# Fitting an antibody Fv to a Saccharibacter floricola immunity protein

The target is the immunity protein of a contact-dependent growth inhibition system from Saccharibacter floricola. The site in question is mostly helical, with a few loop residues, and mixes many acidic side chains with aromatic and aliphatic ones.

Target sequence: MSKKFEEMKEFLDVYFCMDYDLFGENVDEIVKCYVYDAEENDIFRLSNELHTYLNDNSDDKNDILFNSIFDIHYCYKNYYINSGEFLRNVLGKLIFYRDQRLQEEVDAKKT

Starting Fv: VH: QVQLVESGGGVVQPGRSLRLSCAASGFAFSLYGMHWVRQAPGKGLEWVAVIGYDGSKKYYADSVKGRFTISRDNSKNTLYLQMNSLRAEDTAVYYCARSSPRGISPSGAFKIWGQGTMVTVSS VL: DIQMTQSPSTLSASVGDRVTITCRASQSIYLFLAWYQQKPGKAPKLLIYKARIRRSGVPLRFSGSGSGTEFTLTISSLQPDDFATYYCQQYYSLWTFGQGTKVEIK

Co-folded model of the target and the binder:
Amino acid sequence: MSKKFEEMKEFLDVYFCMDYDLFGENVDEIVKCYVYDAEENDIFRLSNELHTYLNDNSDDKNDILFNSIFDIHYCYKNYYINSGEFLRNVLGKLIFYRDQRLQEEVDAKKT
Amino acid sequence: QVQLVESGGGVVQPGRSLRLSCAASGFAFSLYGMHWVRQAPGKGLEWVAVIGYDGSKKYYADSVKGRFTISRDNSKNTLYLQMNSLRAEDTAVYYCARSSPRGISPSGAFKIWGQGTMVTVSS
Amino acid sequence: DIQMTQSPSTLSASVGDRVTITCRASQSIYLFLAWYQQKPGKAPKLLIYKARIRRSGVPLRFSGSGSGTEFTLTISSLQPDDFATYYCQQYYSLWTFGQGTKVEIK
Repeated sequence: MSKKFEEMKEFLDVYFCMDYDLFGENVDEIVKCYVYDAEENDIFRLSNELHTYLNDNSDDKNDILFNSIFDIHYCYKNYYINSGEFLRNVLGKLIFYRDQRLQEEVDAKKT
Repeated sequence: QVQLVESGGGVVQPGRSLRLSCAASGFAFSLYGMHWVRQAPGKGLEWVAVIGYDGSKKYYADSVKGRFTISRDNSKNTLYLQMNSLRAEDTAVYYCARSSPRGISPSGAFKIWGQGTMVTVSS
Repeated sequence: DIQMTQSPSTLSASVGDRVTITCRASQSIYLFLAWYQQKPGKAPKLLIYKARIRRSGVPLRFSGSGSGTEFTLTISSLQPDDFATYYCQQYYSLWTFGQGTKVEIK
């Protein structure tokens, strides 16, 4: 049996768990914390899964599929219309902070 | 390729001092917290000390407080452990290890390890 | 100081077995737990961090679970390469290792 969305499950289960405030107060801070703890290949795999999930399930406006697959304690509905908008924000922050971290590594090697 | 290489181990008498070095290459050393971890022959792992990415925060295991000093030189990509007043129970392989990137330094799991250097303290 | 207690200290198993190693913390460490594999004469290798996240390149047969004070490393189908000593480590407050679990061939 295929283990679909394993990277997303691990990520959400850890960083958006009941104790998510250990990592940050909002999606921006939490995702930054993840990016600076993860390896590049982990970030790539997670980003790729998010792209696939969002593209395949753009019609899940009421979060029926999302809630059937994932068990998330962060109340994203306080800030986002649905899980799709929440996950698009997560993906955007992943890419932004991955690029920022990569540039910092490049700049540090030059000195 | 990311690499950590320890040096400075050897055989010394109790009460003497040693200074270990850890040369880092292949990554931006100045962005990472660094640790010393030791392992006595046939025994488990024991964390020894941590230093933050910029050298501003240092923490030690109780077993070495007051005797060991961790330091770093980011311009030389080198981590140090000054070990004073050595005891027989300090006999171990000493590893340097890389902590997580800044943002949660000095906290994090040890993703990169050196090969270790042996310190033997005996009469 | 947060103390980490692993069980068992030694485990005999055959290729293909499901192996479970547990680690108990003296106080809550939330999710700040790592698992390492070490083979004789080698440095430890990080397998799992944040209790549950496999490091890149670690086989899917390795999984971590738990939070708070009780944690488990599971190897779903033991392979010849998996005979080694395994350590848990908390990194919530300072850094403390469990005493290790040696996984031996039966």

All structures and outcomes here come from a structure prediction model, so real binding may differ. Numbering is sequential along each chain, and binder residues are marked VH or VL. Each mutant is built on and compared with the parent sequence, meaning the best design up to that point.

## CDR-H1 and the VL loops

The first mutant, VH Ala28→Ile with VH Tyr32→Asn, is a poorer predicted binder than the starting Fv. It enlarges one CDR-H1 side chain and trades another's aromatic ring for a small amide. Neither Fv is placed reliably on the target, so there are no contacts to compare.

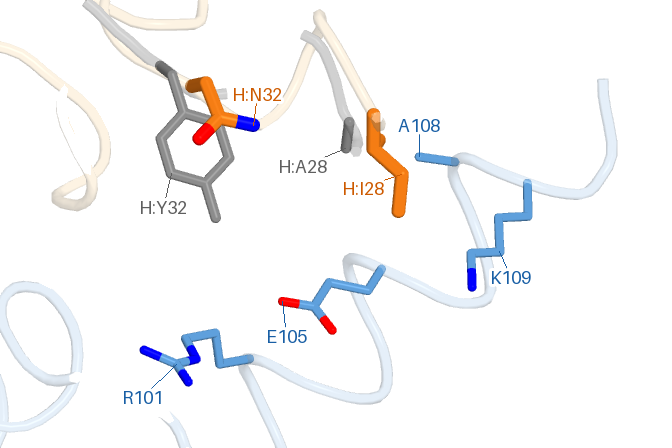
VH Ala28→Ile and Tyr32→Asn near target Arg101, Glu105, Ala108 and Lys109, with old side chains gray, new ones orange and target residues blue. Only one of the repeated predictions is pictured each time, with dashes for its possible hydrogen bonds; only those that persist from model to model count as bonds in the text.

VL Tyr30→Leu with VL Tyr49→Ser is expected to hurt. Two aromatic rings go, one from CDR-L1 and one from the framework beside CDR-L2, and the binding mode stays uncertain.

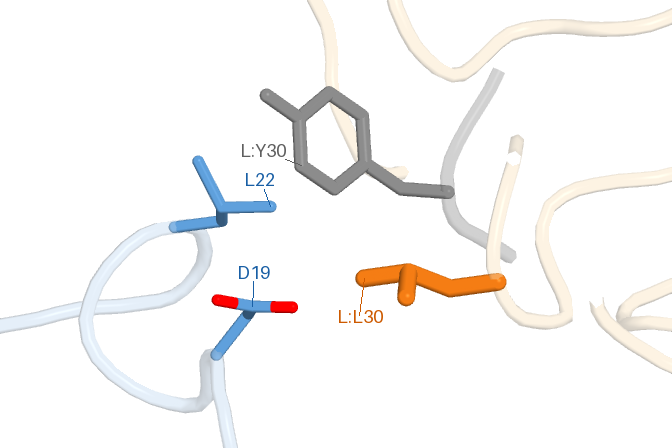
VL Tyr30→Leu beside target Asp19 and Leu22.

With VL Tyr30→Phe and VL Arg54→Val, predicted affinity is lower. CDR-L1 loses a hydroxyl and CDR-L2 a positive charge. That charge could matter against an acidic target, but no trustworthy pose supports the guess.

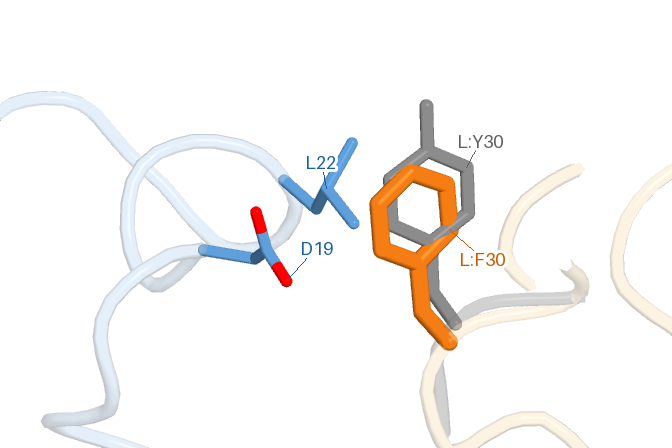
VL Tyr30→Phe with target Asp19 and Leu22.

Combining VH Tyr32→His with VL Arg52→Pro is predicted to be damaging. Histidine is a smaller ring, while proline removes a charge and restricts the CDR-L2 backbone. The complex remains too ill-defined to show which matters.

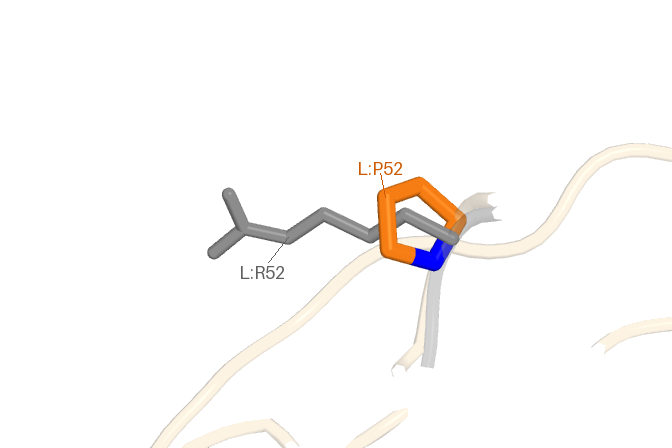
VL Arg52→Pro, with the old binder laid onto the new pose and no target residue near enough to draw.

VL Leu31→Trp plus VL Lys50→Gln gives a poorer predicted binder. Adding bulk to CDR-L1 while neutralizing a CDR-L2 lysine still yields no dependable placement.

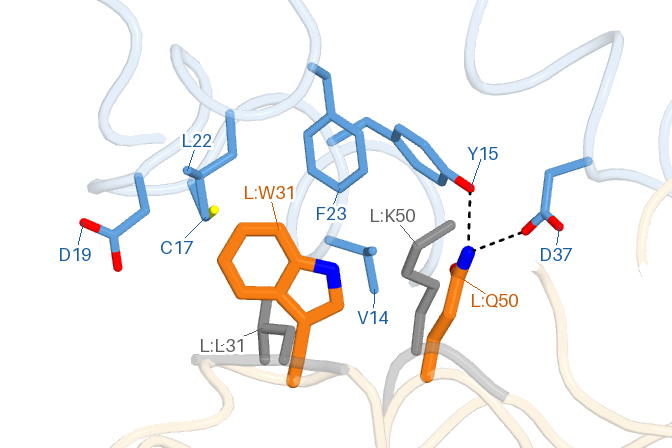
VL Leu31→Trp and Lys50→Gln among target residues including Val14, Cys17, Phe23 and Asp37.

## The middle of CDR-H3

VH Ala28→Met with VH Pro101→Val lowers predicted affinity. The new hydrophobic side chains, in CDR-H1 and CDR-H3 respectively, leave the pose unresolved. The starting Fv is still the parent sequence.

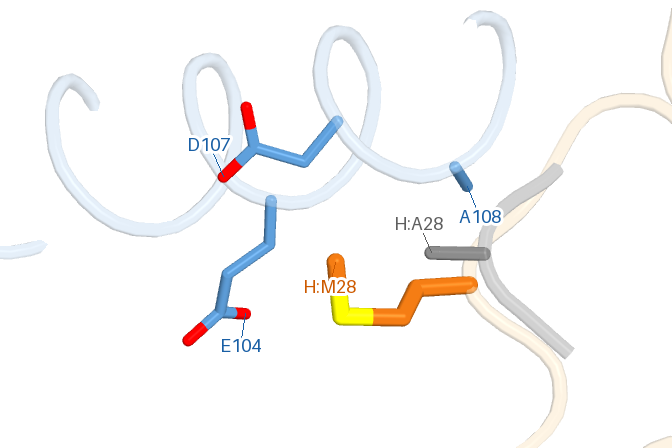
VH Ala28→Met near target Glu104, Asp107 and Ala108, with the old binder laid onto the new pose.

VH Pro101→Phe alone makes a far better predicted binder, which becomes the parent sequence. The Fv now takes a well-defined position. VH Phe101 lies against target Tyr36, Arg101 and Glu104, and its backbone hydrogen bonds to that of target Tyr36.

Replacing proline frees a backbone NH, but so does valine, which settles nothing in the previous mutant. The ring is therefore probably important, as it spans two stretches of the target that are distant in sequence. The comparison is imperfect because valine comes with a second mutation.

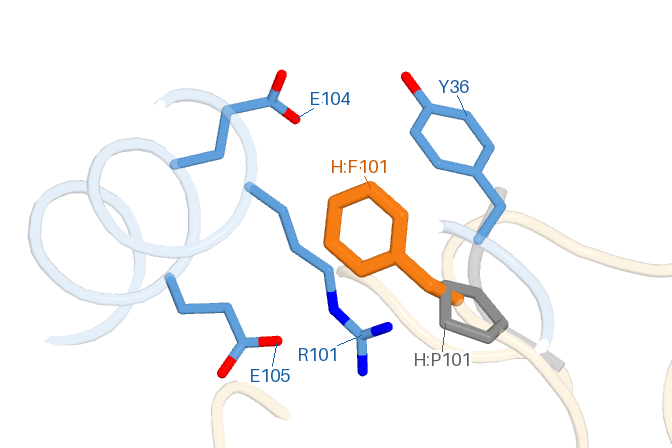
VH Pro101→Phe with target Tyr36, Arg101, Glu104 and Glu105.

For VH Ser100→Asp with VH Phe101→Ser, predicted affinity is far lower. The defined pose disappears. Serine cannot reproduce the ring's packing, and aspartate puts a negative charge where VH Ser100 grazes target Tyr36 and Asp37. Lost packing and repulsion may both contribute.

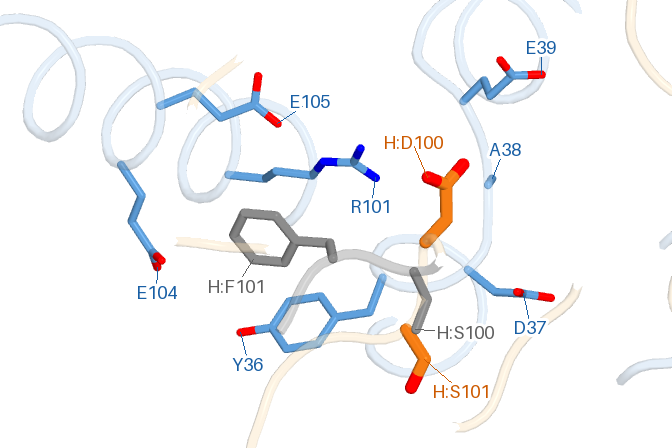
VH Ser100→Asp and Phe101→Ser, laid onto the earlier design's pose, near target Tyr36, Asp37, Arg101 and Glu104.

VH Ser100→Gly with VH Gly108→Ser is expected to help, and both are kept. VH Gly100 only brushes target Tyr36, while VH Ser108 turns a marginal contact with target Asp37 into a hydrogen bond. VH Ala28 also gains contact with target Lys109. A hydroxyl suits a carboxylate partner, so the new bond is a plausible cause, though the two mutations are not separated.

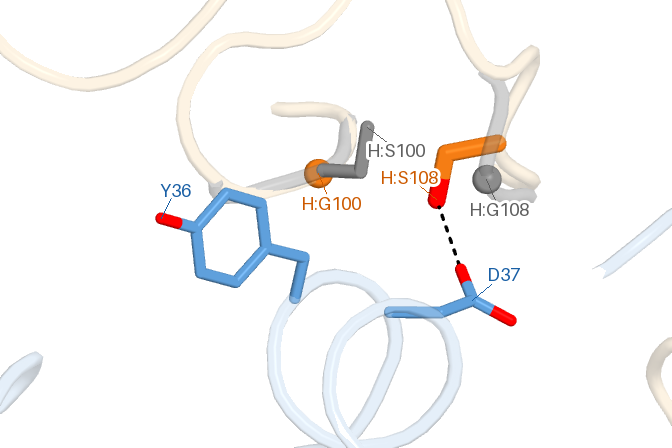
VH Ser100→Gly and Gly108→Ser beside target Tyr36 and Asp37.

## The base of CDR-H3 and neighboring loops

VH Leu31→Ser together with VH Lys111→Arg is predicted to be damaging. Leucine rests on target Glu104, Glu105 and Ala108, whereas serine hardly reaches the alanine. The salt bridge from VH Arg102 to target Glu104 also goes.

Arginine keeps the lysine's hydrogen bond to the target Asp37 backbone, but exchanges the salt bridge with that residue for bridges to target Glu39 and Asp42. VH Phe101 and VL Ser56 gain packing too. The losses around target Glu104 seem to outweigh these additions.

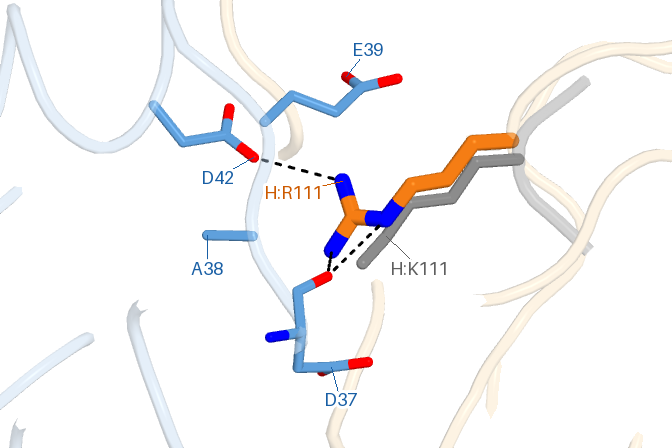
VH Lys111→Arg with target Asp37, Ala38, Glu39 and Asp42.

VL Arg52→Lys with VL Trp95→Tyr raises predicted affinity, and both join the parent sequence. Lysine, like arginine, forms a salt bridge with target Asp13 and leans on target Val14. Neither aromatic at VL 95, in CDR-L3, touches the target consistently.

The mutated residues' own contacts thus do not explain the gain. A small shift of the Fv might, since VL Tyr49 now meets target Asp37 and VL Ser56 meets target Asp42, while VH Ala28 leaves target Lys109.

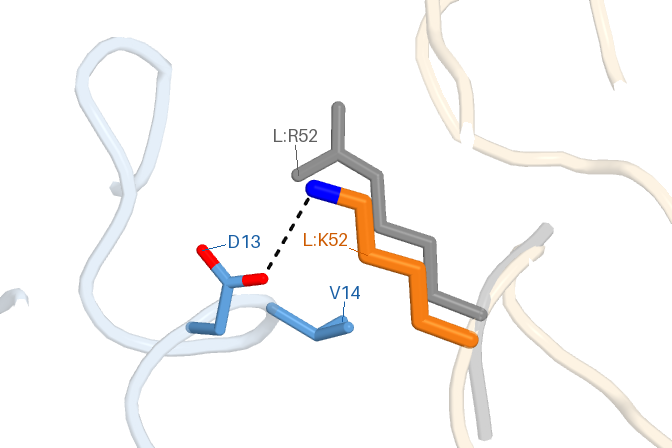
VL Arg52→Lys next to target Asp13 and Val14.

VH Gly26→Ser and VH Ser107→Asn are predicted to be tolerated, without clear benefit, and are not carried forward. Before and after, VH 26 only skims target Lys109 and VH 107 target Asp37, so little seems to be at stake.

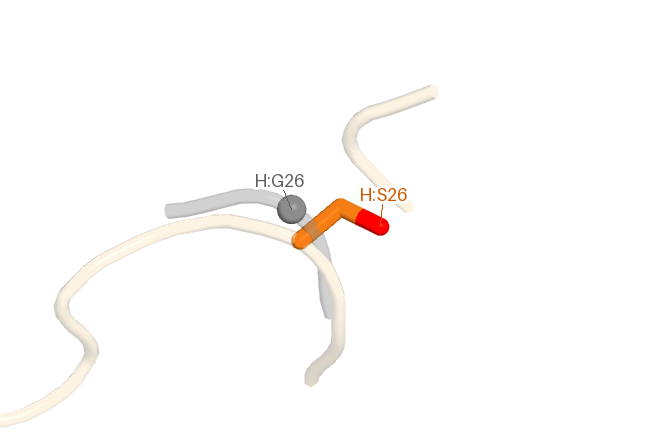
VH Gly26→Ser, with no target residue close enough to draw.

The mutant with VH Pro106→Gln and VH Lys111→Tyr is a better predicted binder and becomes the parent sequence. Glutamine makes glancing contact with target Cys33 and Asp37, where proline has no steady partner. Tyrosine gives up the salt bridge to target Asp37 but keeps the hydrogen bond to its backbone, and extends packing from target Glu39 across Asp37 and Ala38.

Meanwhile, VL Tyr49 shifts its packing from target Asp37 to Asp42, and VL Leu31 loses target Cys17. The ring's broader surface may repay the lost charge, although removing the proline could also matter.

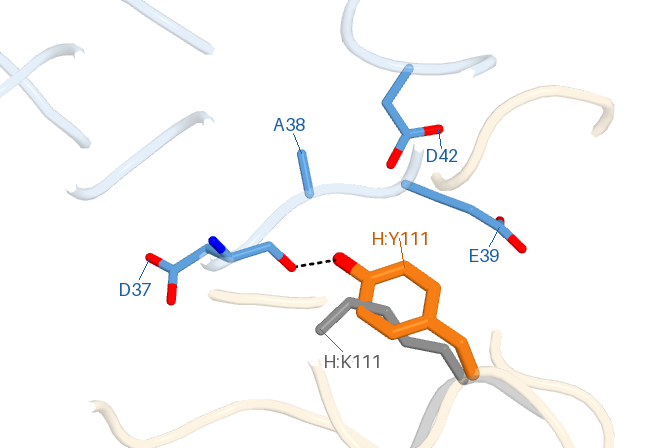
VH Lys111→Tyr against target Asp37, Ala38, Glu39 and Asp42.

VH Tyr111→His leaves predicted affinity about unchanged, so tyrosine stays. Histidine retains the hydrogen bond to the target Asp37 backbone and the contacts with target Ala38 and Glu39. Packing against target Asp37 is lost, as is the salt bridge from VL Arg55 to target Glu39. Apparently a smaller polar ring serves about as well.

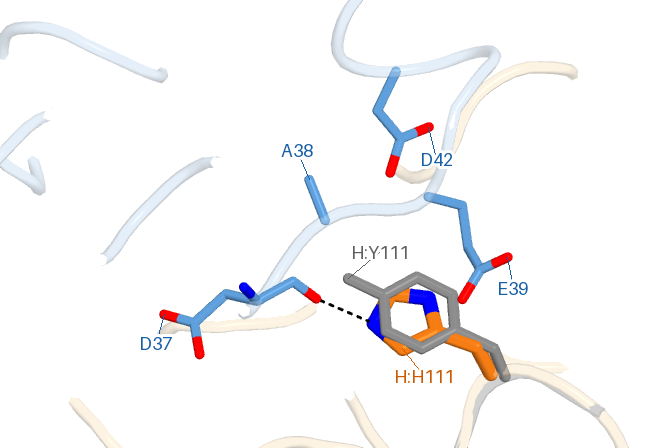
VH Tyr111→His near target Asp37, Ala38, Glu39 and Asp42.

## The VH loops and the target's C-terminal helix

VH Tyr32→Leu with VL Tyr30→Thr is expected to hurt severely. The Fv no longer has a reliable placement. In the parent sequence, VH Tyr32 hydrogen bonds to target Arg101 and Glu105, which a leucine side chain cannot do. VL Tyr30 covers target Leu22, which threonine may be too short to reach. Either loss, or both, could be responsible.

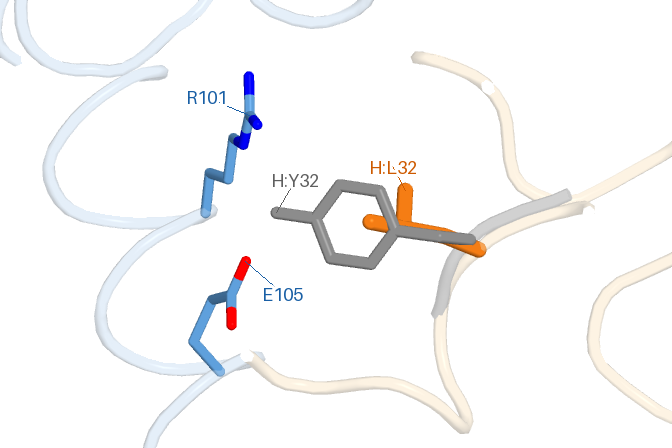
VH Tyr32→Leu, laid onto the earlier design's pose, with target Arg101 and Glu105.

Pairing the reversion VH Ser108→Gly with VH Ile112→Asp gives lower predicted affinity. Serine by now touches target Tyr36 and Asp37 only lightly, and glycine loses even that. Aspartate brings a negative charge close to target Glu39, which isoleucine merely grazes, so repulsion is a likely contributor. Packing also lapses between VH Tyr111 and target Asp37, and between VL Tyr49 and target Asp42.

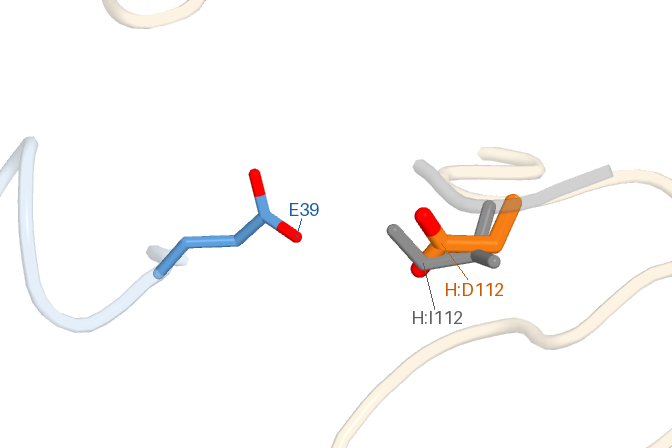
VH Ile112→Asp beside target Glu39.

VH Leu31→Ile with VH Gln106→Lys is a poorer predicted binder. Isoleucine keeps target Glu105 and Ala108 but misses Glu104, while lysine settles against target Cys33 and drops the faint contact with target Asp37. Both replacements of VH Leu31 lose target Glu104, suggesting that leucine's shape matters, though neither is tested alone.

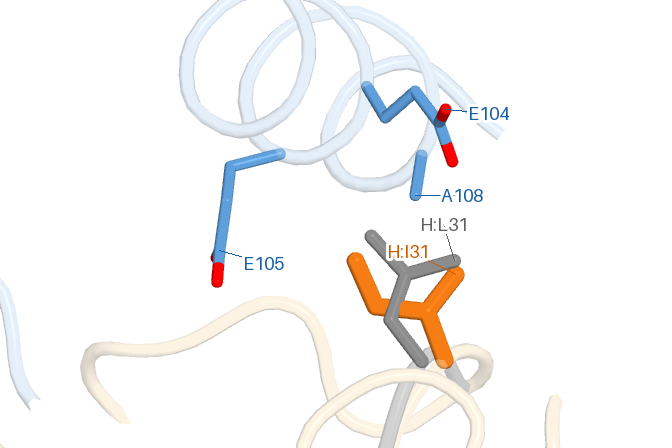
VH Leu31→Ile with target Glu104, Glu105 and Ala108.

VH Ala28→Arg plus VH Arg102→Gln is predicted to be damaging. The new arginine stretches over target Glu105, Ala108 and Lys109, but lacks the hydrogen bond that alanine's backbone makes to target Glu105. Glutamine loses the salt bridge to target Glu104 and finds no steady partner. VH Leu31 also slips off target Glu104, and VL Arg55 loses its bridge to target Glu39. Net charge is unchanged, which suggests that the placement of a charge counts.

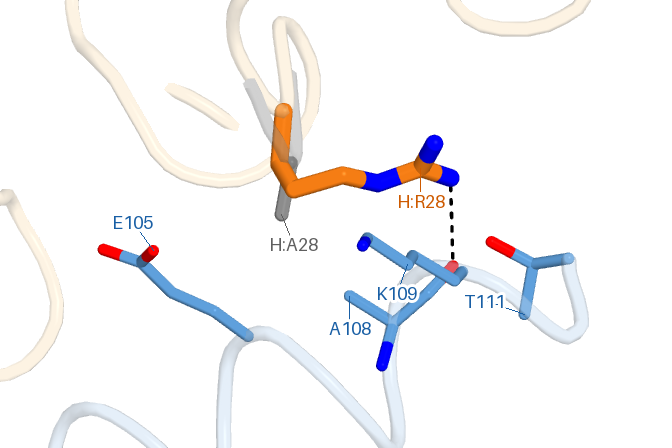
VH Ala28→Arg near target Glu105, Ala108, Lys109 and Thr111.

## The interface as a whole

The best design carries VH Ser100→Gly, Pro101→Phe, Pro106→Gln, Gly108→Ser and Lys111→Tyr, with VL Arg52→Lys and Trp95→Tyr. It is a far better predicted binder than the starting Fv and has a confidently modelled interface.

Final Fv: VH: QVQLVESGGGVVQPGRSLRLSCAASGFAFSLYGMHWVRQAPGKGLEWVAVIGYDGSKKYYADSVKGRFTISRDNSKNTLYLQMNSLRAEDTAVYYCARSGFRGISQSSAFYIWGQGTMVTVSS VL: DIQMTQSPSTLSASVGDRVTITCRASQSIYLFLAWYQQKPGKAPKLLIYKAKIRRSGVPLRFSGSGSGTEFTLTISSLQPDDFATYYCQQYYSLYTFGQGTKVEIK

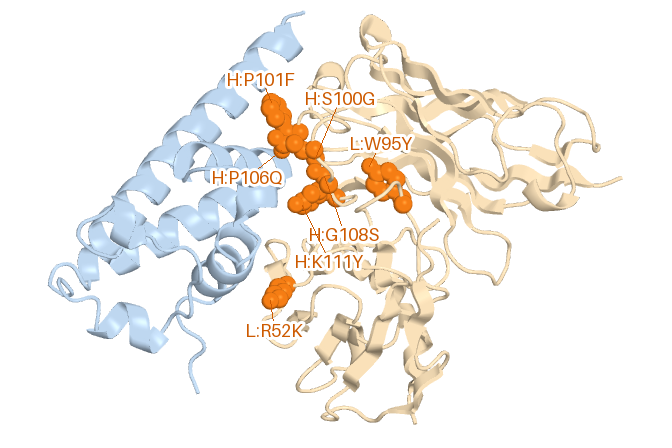
The final complex, with the target pale blue, the binder pale orange and side chains that differ from the start as orange spheres.

Above all, the predictions favor an aromatic ring at VH 101, where phenylalanine meets target Tyr36, Arg101 and Glu104 and gives the only gain traced to a single mutation. Along the target's C-terminal helix, they favor small VH Ala28, aliphatic VH Leu31, hydrogen-bonding VH Tyr32 and positive VH Arg102, though that evidence comes from paired mutations. At VH 111, either tyrosine or histidine can bond to the target Asp37 backbone while covering target Ala38 and Glu39.

On the other side, the favored model sets VL Tyr30, Leu31, Phe32 and Ile53 against the hydrophobic patch of target Val14, Tyr15, Leu22 and Phe23. Basic side chains meet the surrounding acids: VL Lys50 pairs with target Asp37, VL Lys52 with target Asp13, VL Arg54 with target Glu7 and Glu10, and VL Arg55 with target Glu39.

The predictions argue against aspartate at VH 100 or VH 112, close to target Asp37 and Glu39. They also disfavor stripping the rings from VH 101, VH 32 and VL 30, and giving up contacts with target Glu104 for new ones elsewhere.